Q: The target is a nucleotide-binding protein of the UspA family: MYSDVLMPTDGSRSANGALRHVIEIASQWDATLHVLYVVDTRLARSGPLLETLRDEGRRAVRDVEVAGTQAGLTVVTEVTEGTPHEVILDYASGHGVDMIVMGTHGRTGLDRVVIGSVAERVVRQSPVPVLTVRFREP

The starting design is a 64-residue minibinder: QPPKNVPARIYEILEVDGEKRKVYFSVREPDKVYTLEDPEPEPIDVELPEEIKEVAEVLLRLYQ

Co-folded model of the target and the binder:
Amino acid sequence: MYSDVLMPTDGSRSANGALRHVIEIASQWDATLHVLYVVDTRLARSGPLLETLRDEGRRAVRDVEVAGTQAGLTVVTEVTEGTPHEVILDYASGHGVDMIVMGTHGRTGLDRVVIGSVAERVVRQSPVPVLTVRFREP
Amino acid sequence: QPPKNVPARIYEILEVDGEKRKVYFSVREPDKVYTLEDPEPEPIDVELPEEIKEVAEVLLRLYQ
Repeated sequence: MYSDVLMPTDGSRSANGALRHVIEIASQWDATLHVLYVVDTRLARSGPLLETLRDEGRRAVRDVEVAGTQAGLTVVTEVTEGTPHEVILDYASGHGVDMIVMGTHGRTGLDRVVIGSVAERVVRQSPVPVLTVRFREP
Repeated sequence: QPPKNVPARIYEILEVDGEKRKVYFSVREPDKVYTLEDPEPEPIDVELPEEIKEVAEVLLRLYQ
């Protein structure tokens, strides 16, 4: 039985490609949906850029929150700074998350799925199940 | 055989031969479970937890 499901997002269409999936899973078990935006401090080094990303993070988690609450879910949002995979794993541990759901950008020239470095690290290190959802550009 | 292009995968830790292993499967092929560490994976014979099977079933509705 899943009680807490985590959807990390960076606000991109690929990350949010898992939105329908996480809502369906959370609705099945009436789980709390956790939405986490990580401001990647490896990429945001200046104060103005950092503040811009924080503002984008607040909007991104709010947009997911609106969708989740419209679907009848309890939604918790957070914007945190740090190294994405570390923040994601720490959040999951600290909040008793039972499943992590991540959208990934699917790049294939062959029969392989390419997952991003953040998703790969989360998959390899997560003590709870991880669902990856491949996003394809329309 | 290399993994195929699939819309969704579930990764989890299962006990395989007395050891905890990270495994994965495509939601469209839940009967084909692979270990993450194998460079040339072959399906392994394991029983998926019932809750994980239910997740796969729920997700399949999104792709039909």

Where does it sit?

A: Its first strand pairs with the target strand running from V130 to R134, while its helix covers target I25, W29 and their neighbours. All structures and outcomes here are computed predictions, not laboratory measurements.

Q: What happens in the opening round, with binder edits R9E, Y11L, E37Y and L62Q?

A: The design ranks far worse and is dropped. The binder shifts, losing backbone hydrogen bonds to target V130 and R134. Y37 gives up a salt bridge to target R124, and Q62 loses packing against target R20 and H21. Disrupted strand pairing may contribute, but no single edit can be blamed.

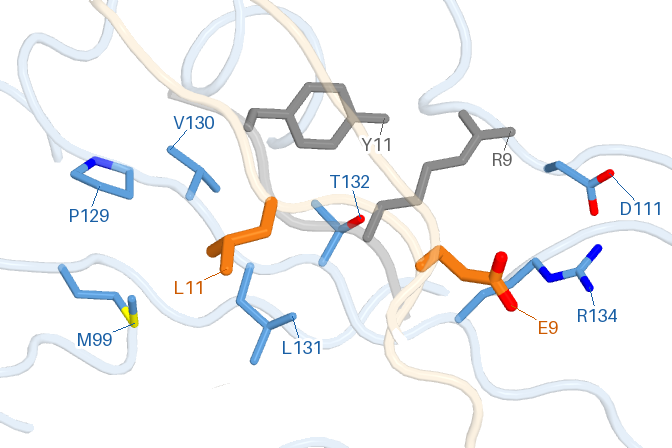
Y11L and R9E near target V130, L131 and T132, with old side chains gray, new ones orange and target residues blue. Each close-up shows one of several predicted models, with close polar atoms joined by dashes; some don't hold up in repeat predictions, and the text doesn't count them.

Q: What about I13P?

A: It ranks about level with the start, which stays. Isoleucine touches target P127, whereas proline touches V128 and P129, apparently an even trade.

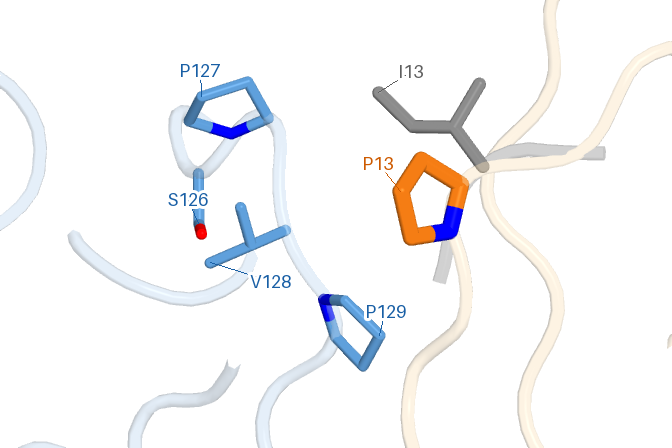
I13P beside target P127, V128 and P129.

Q: And V6E?

A: This is expected to enhance affinity, and it becomes the best design so far. Both valine and glutamate only graze target R134, so direct contacts do not explain the gain, although binder A8 now rests against target V133.

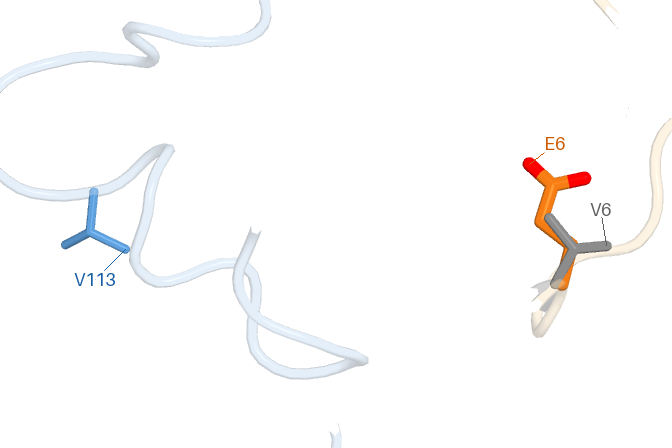
V6E with target V113.

Q: What does E57K do?

A: Predicted affinity is essentially unchanged, so the edit is not kept. Neither side chain at this helix position holds a target contact. Binder R61 gains a salt bridge to target E24, without evident benefit.

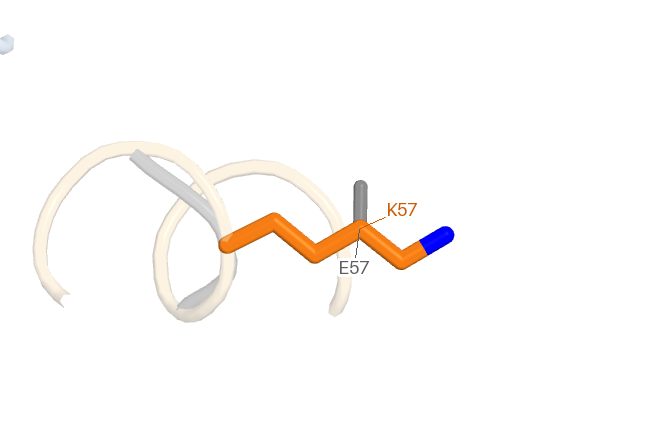
E57K, with no target residue near enough to draw.

Q: How does R9L fare?

A: It ranks about the same and is set aside. Arginine's backbone bond to target T132 gives way to leucine packing against P129 and L131. The binder shifts so that its A8 pairs with T132 instead, and its P7 loses the bond to target R134. Gains and losses seem to cancel.

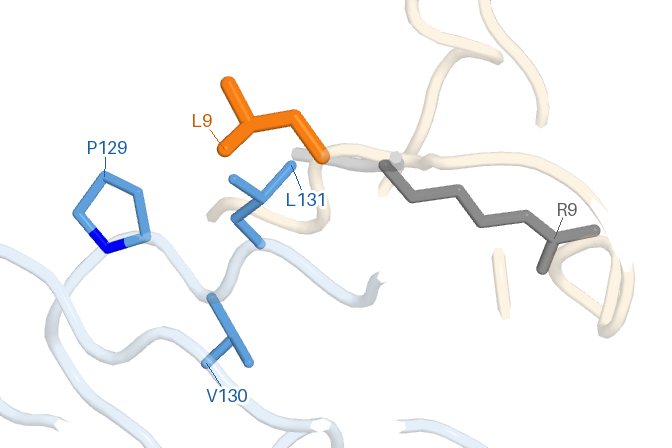
R9L near target P129, V130 and L131, with the old binder laid onto the new pose.

Q: And V55L, in the helix?

A: No real change in affinity is expected, and valine stays. Leucine keeps target I25, W29 and M99 but loses Y2, suggesting that this hydrophobic patch accepts a larger side chain without rewarding it.

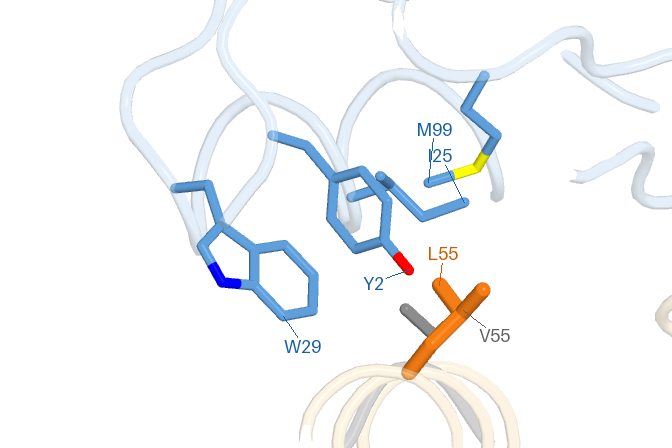
V55L among target Y2, I25, W29 and M99.

Q: What comes of combining A8S, Y11F, E51F and Y63F?

A: The result is expected to be a far weaker binder and is discarded. Serine only brushes target V133, where alanine packed, and F63 lacks the hydroxyl for hydrogen bonding to target H21. F11 retains the strand pairing, while F51 trades target M1 for W29 and M99. The losses at positions 8 and 63 are plausible causes, but neither is isolated.

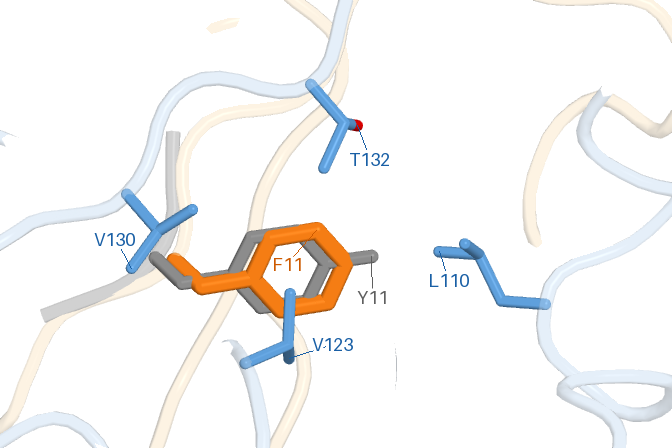
Y11F beside target V123, V130 and T132.

Q: And E6Y, Y11F, E54P and L62F?

A: Together they leave the ranking about where it is, and none is kept. Y6 reaches target R136, while P54 and F62 preserve their predecessors' contacts. F11 again keeps its backbone bond to target V130, which suggests that Y11F alone does not explain the previous round.

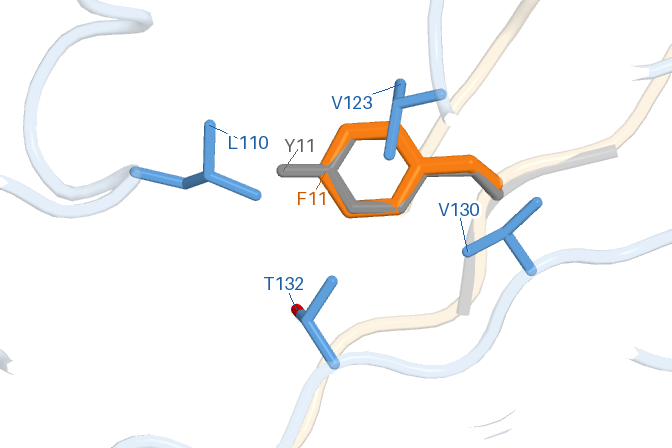
Y11F with target L110, V123, V130 and T132.

Q: What about E51W?

A: It ranks much the same and is not retained. Glutamate lies against target M1 and Y2, tryptophan against Y2 and M99. Binder V55 loses its contact with Y2, so the large ring may merely replace existing packing.

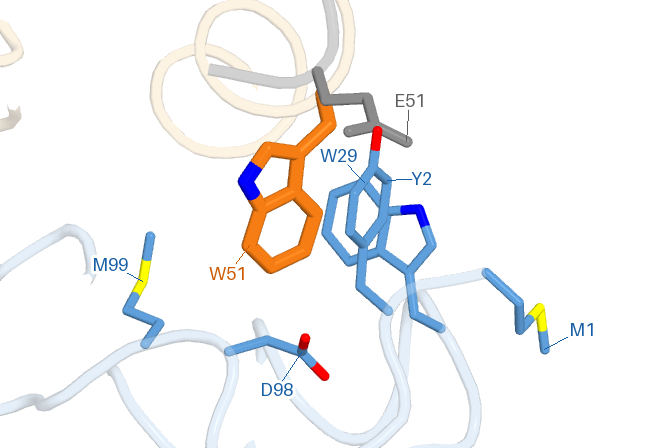
E51W near target M1, Y2 and M99.

Q: And the shorter E51D?

A: Expected affinity again holds steady, so glutamate stays. Aspartate loses target M1 but hydrogen bonds to Y2. This position appears tolerant of both size and charge changes.

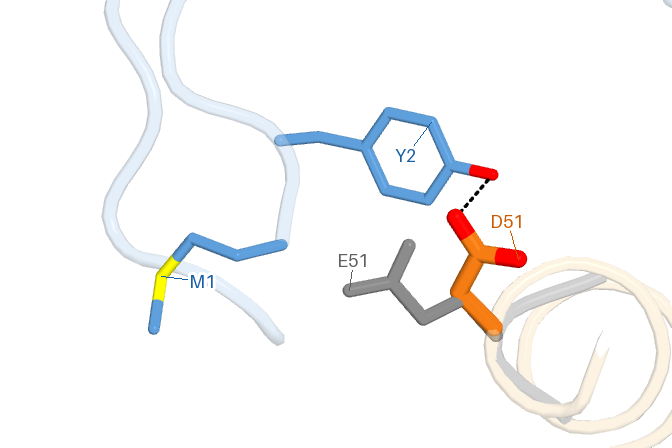
E51D beside target M1 and Y2.

Q: How does I10F do?

A: It is expected to be a stronger binder and joins V6E in the best design so far. Isoleucine scarcely reaches target V130 and L131, whereas phenylalanine settles against M99, P129 and L131. The ring probably fills hydrophobic space beside the paired strands. Some helix packing is lost, while binder R61 gains a salt bridge to target E24.

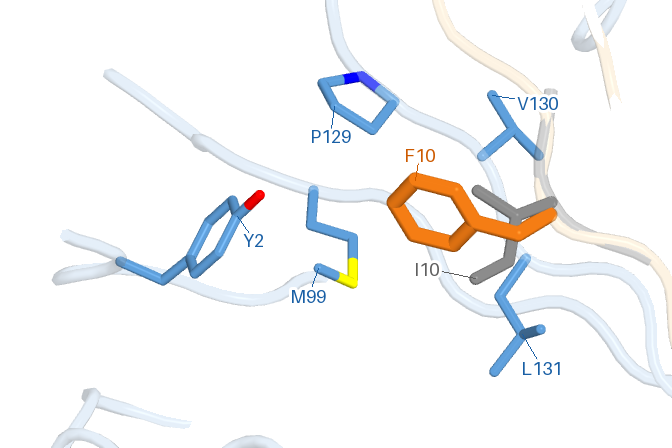
I10F among target M99, P129 and L131.

Q: What does R9E do alone?

A: The edit is expected to reduce affinity and is dropped. Glutamate keeps the backbone bond to target T132 and replaces a like-charge encounter with R134 by a salt bridge. That looks favorable, so these contacts do not explain the result. Elsewhere, binder Y63 loses packing against target H21.

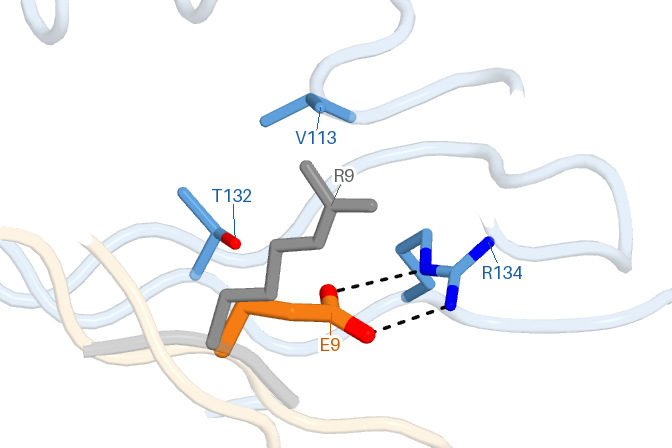
R9E beside target T132 and R134.

Q: What about Y11E, E51Q, L59F and R61L?

A: This set ranks far worse and is rejected. The binder cannot be placed reliably, so its new contacts are unknown. Beforehand, Y11 packs against target V123, V130 and T132, L59 covers I25 and L131, and R61 bonds to E24 and Q28, while E51 hardly engages. Putting charge on Y11's largely nonpolar patch could be costly, but the edits cannot be separated.

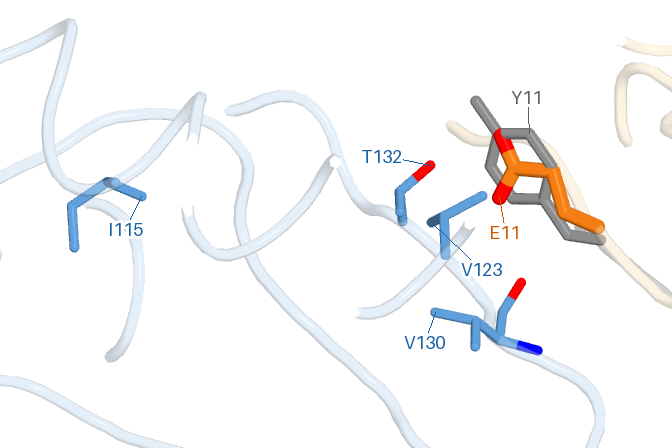
Y11E with target I115, V123, V130 and T132.

Q: And P7V, R9E, E12F and E42Q?

A: The combination ranks better, and all four enter the best design so far. V7 keeps proline's backbone bond to target R134 and adds packing against R134 and R136. F12 rests on target P129, which glutamate only skimmed. E9 again forms a salt bridge to R134, and position 42 stays clear of the target. Binder N5 gains backbone pairing with target R136, although Y63 loses H21. A longer, better packed strand pairing may explain the gain. Since R9E alone ranks worse, its salt bridge cannot simply take the credit.

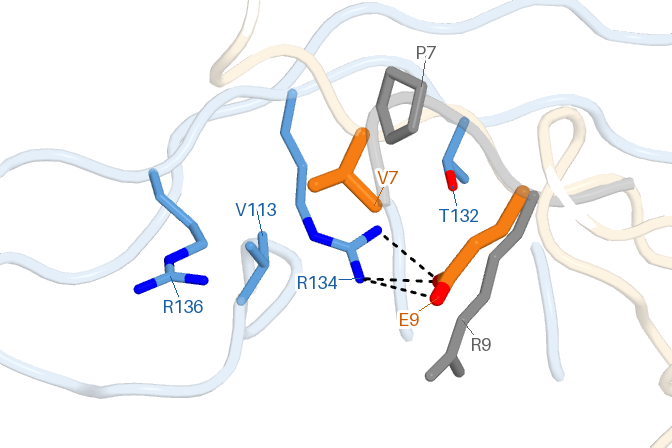
P7V and R9E along target T132, R134 and R136.

Q: How about E9T, F12Y, K22T and L62E?

A: A weaker binder is expected, so these are left out. T9 loses the salt bridge to target R134, while Y12 still covers P129. T22 loses lysine's hydrogen bonds to the target backbone at V123, R124 and S126. E62 gains a salt bridge to target R20 but gives up packing on H21 and approaches the like-charged E24, whose bridge to binder R61 disappears. Any of these losses could contribute.

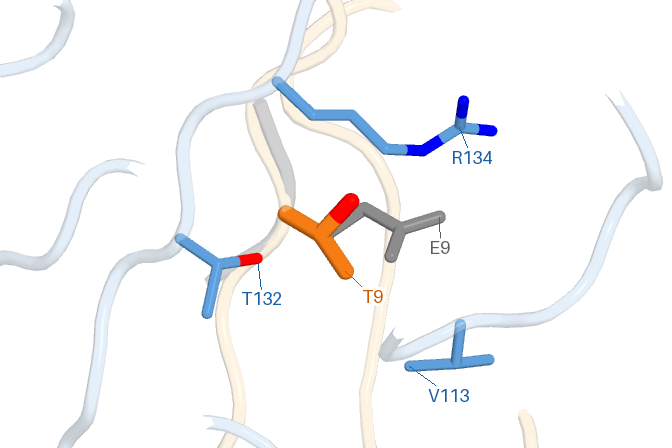
E9T beside target T132 and R134.

Q: And N5G, D38T, E51W and V58I?

A: They rank worse and are not adopted. Glycine loses N5's hydrogen bonds to target R136, T38 loses a salt bridge to target R124, and I58 keeps target Q28 and W29 but not E24. W51 meets target Y2 and P129. Because E51W alone made little difference earlier, the other edits seem likelier causes.

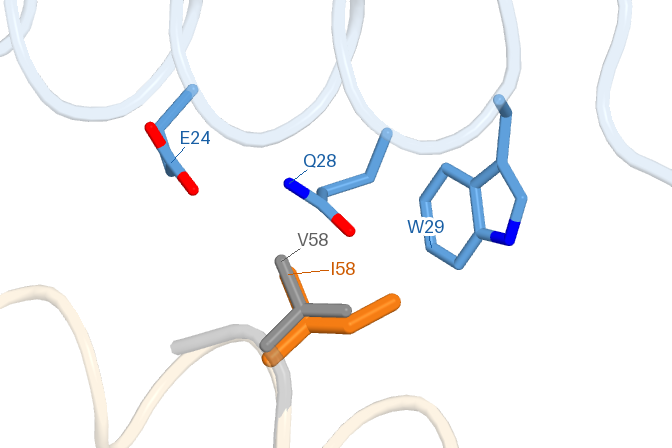
V58I near target E24, Q28 and W29.

Q: Which design is best overall?

A: The one carrying V6E, P7V, R9E, I10F, E12F and E42Q. It ranks far better than the start and has a confidently predicted interface. Its sequence is: QPPKNEVAEFYFILEVDGEKRKVYFSVREPDKVYTLEDPEPQPIDVELPEEIKEVAEVLLRLYQ

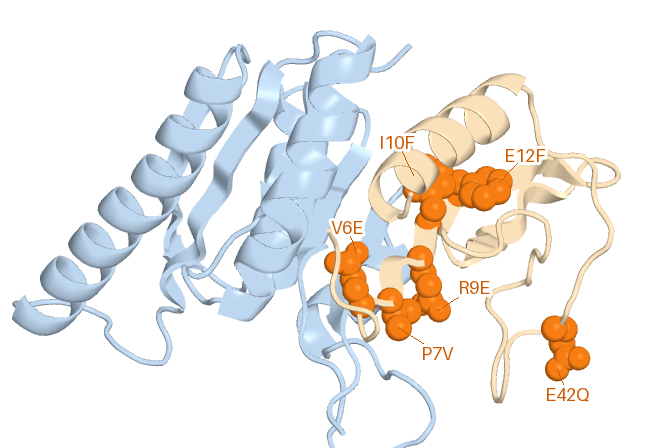
The final complex, with the target pale blue, the binder pale orange and side chains that differ from the start as orange spheres.

Q: What does this target want from a binder?

A: The predictions favor a strand whose positions 5, 7, 9 and 11 pair with the backbone of target R136, R134, T132 and V130. Two side chains have support from single edits: phenylalanine at 10, against target M99, P129 and L131, and glutamate at 6, which reaches target R20 and H21 in the final model. Valine at 7 and aromatic rings at 11 and 12 are supported only by combined edits.

On the binder helix, the models favor hydrophobic residues at 55, 58, 59 and 62, with R61 facing target E24. Binder K22 and D38 add polar contacts around target R124, while positions 51 and 57 offer little gain. Avoid combinations that loosen the strand pairing, remove the ring at 11, make 62 polar or strip away those polar contacts, and do not assume that a new salt bridge improves predicted affinity.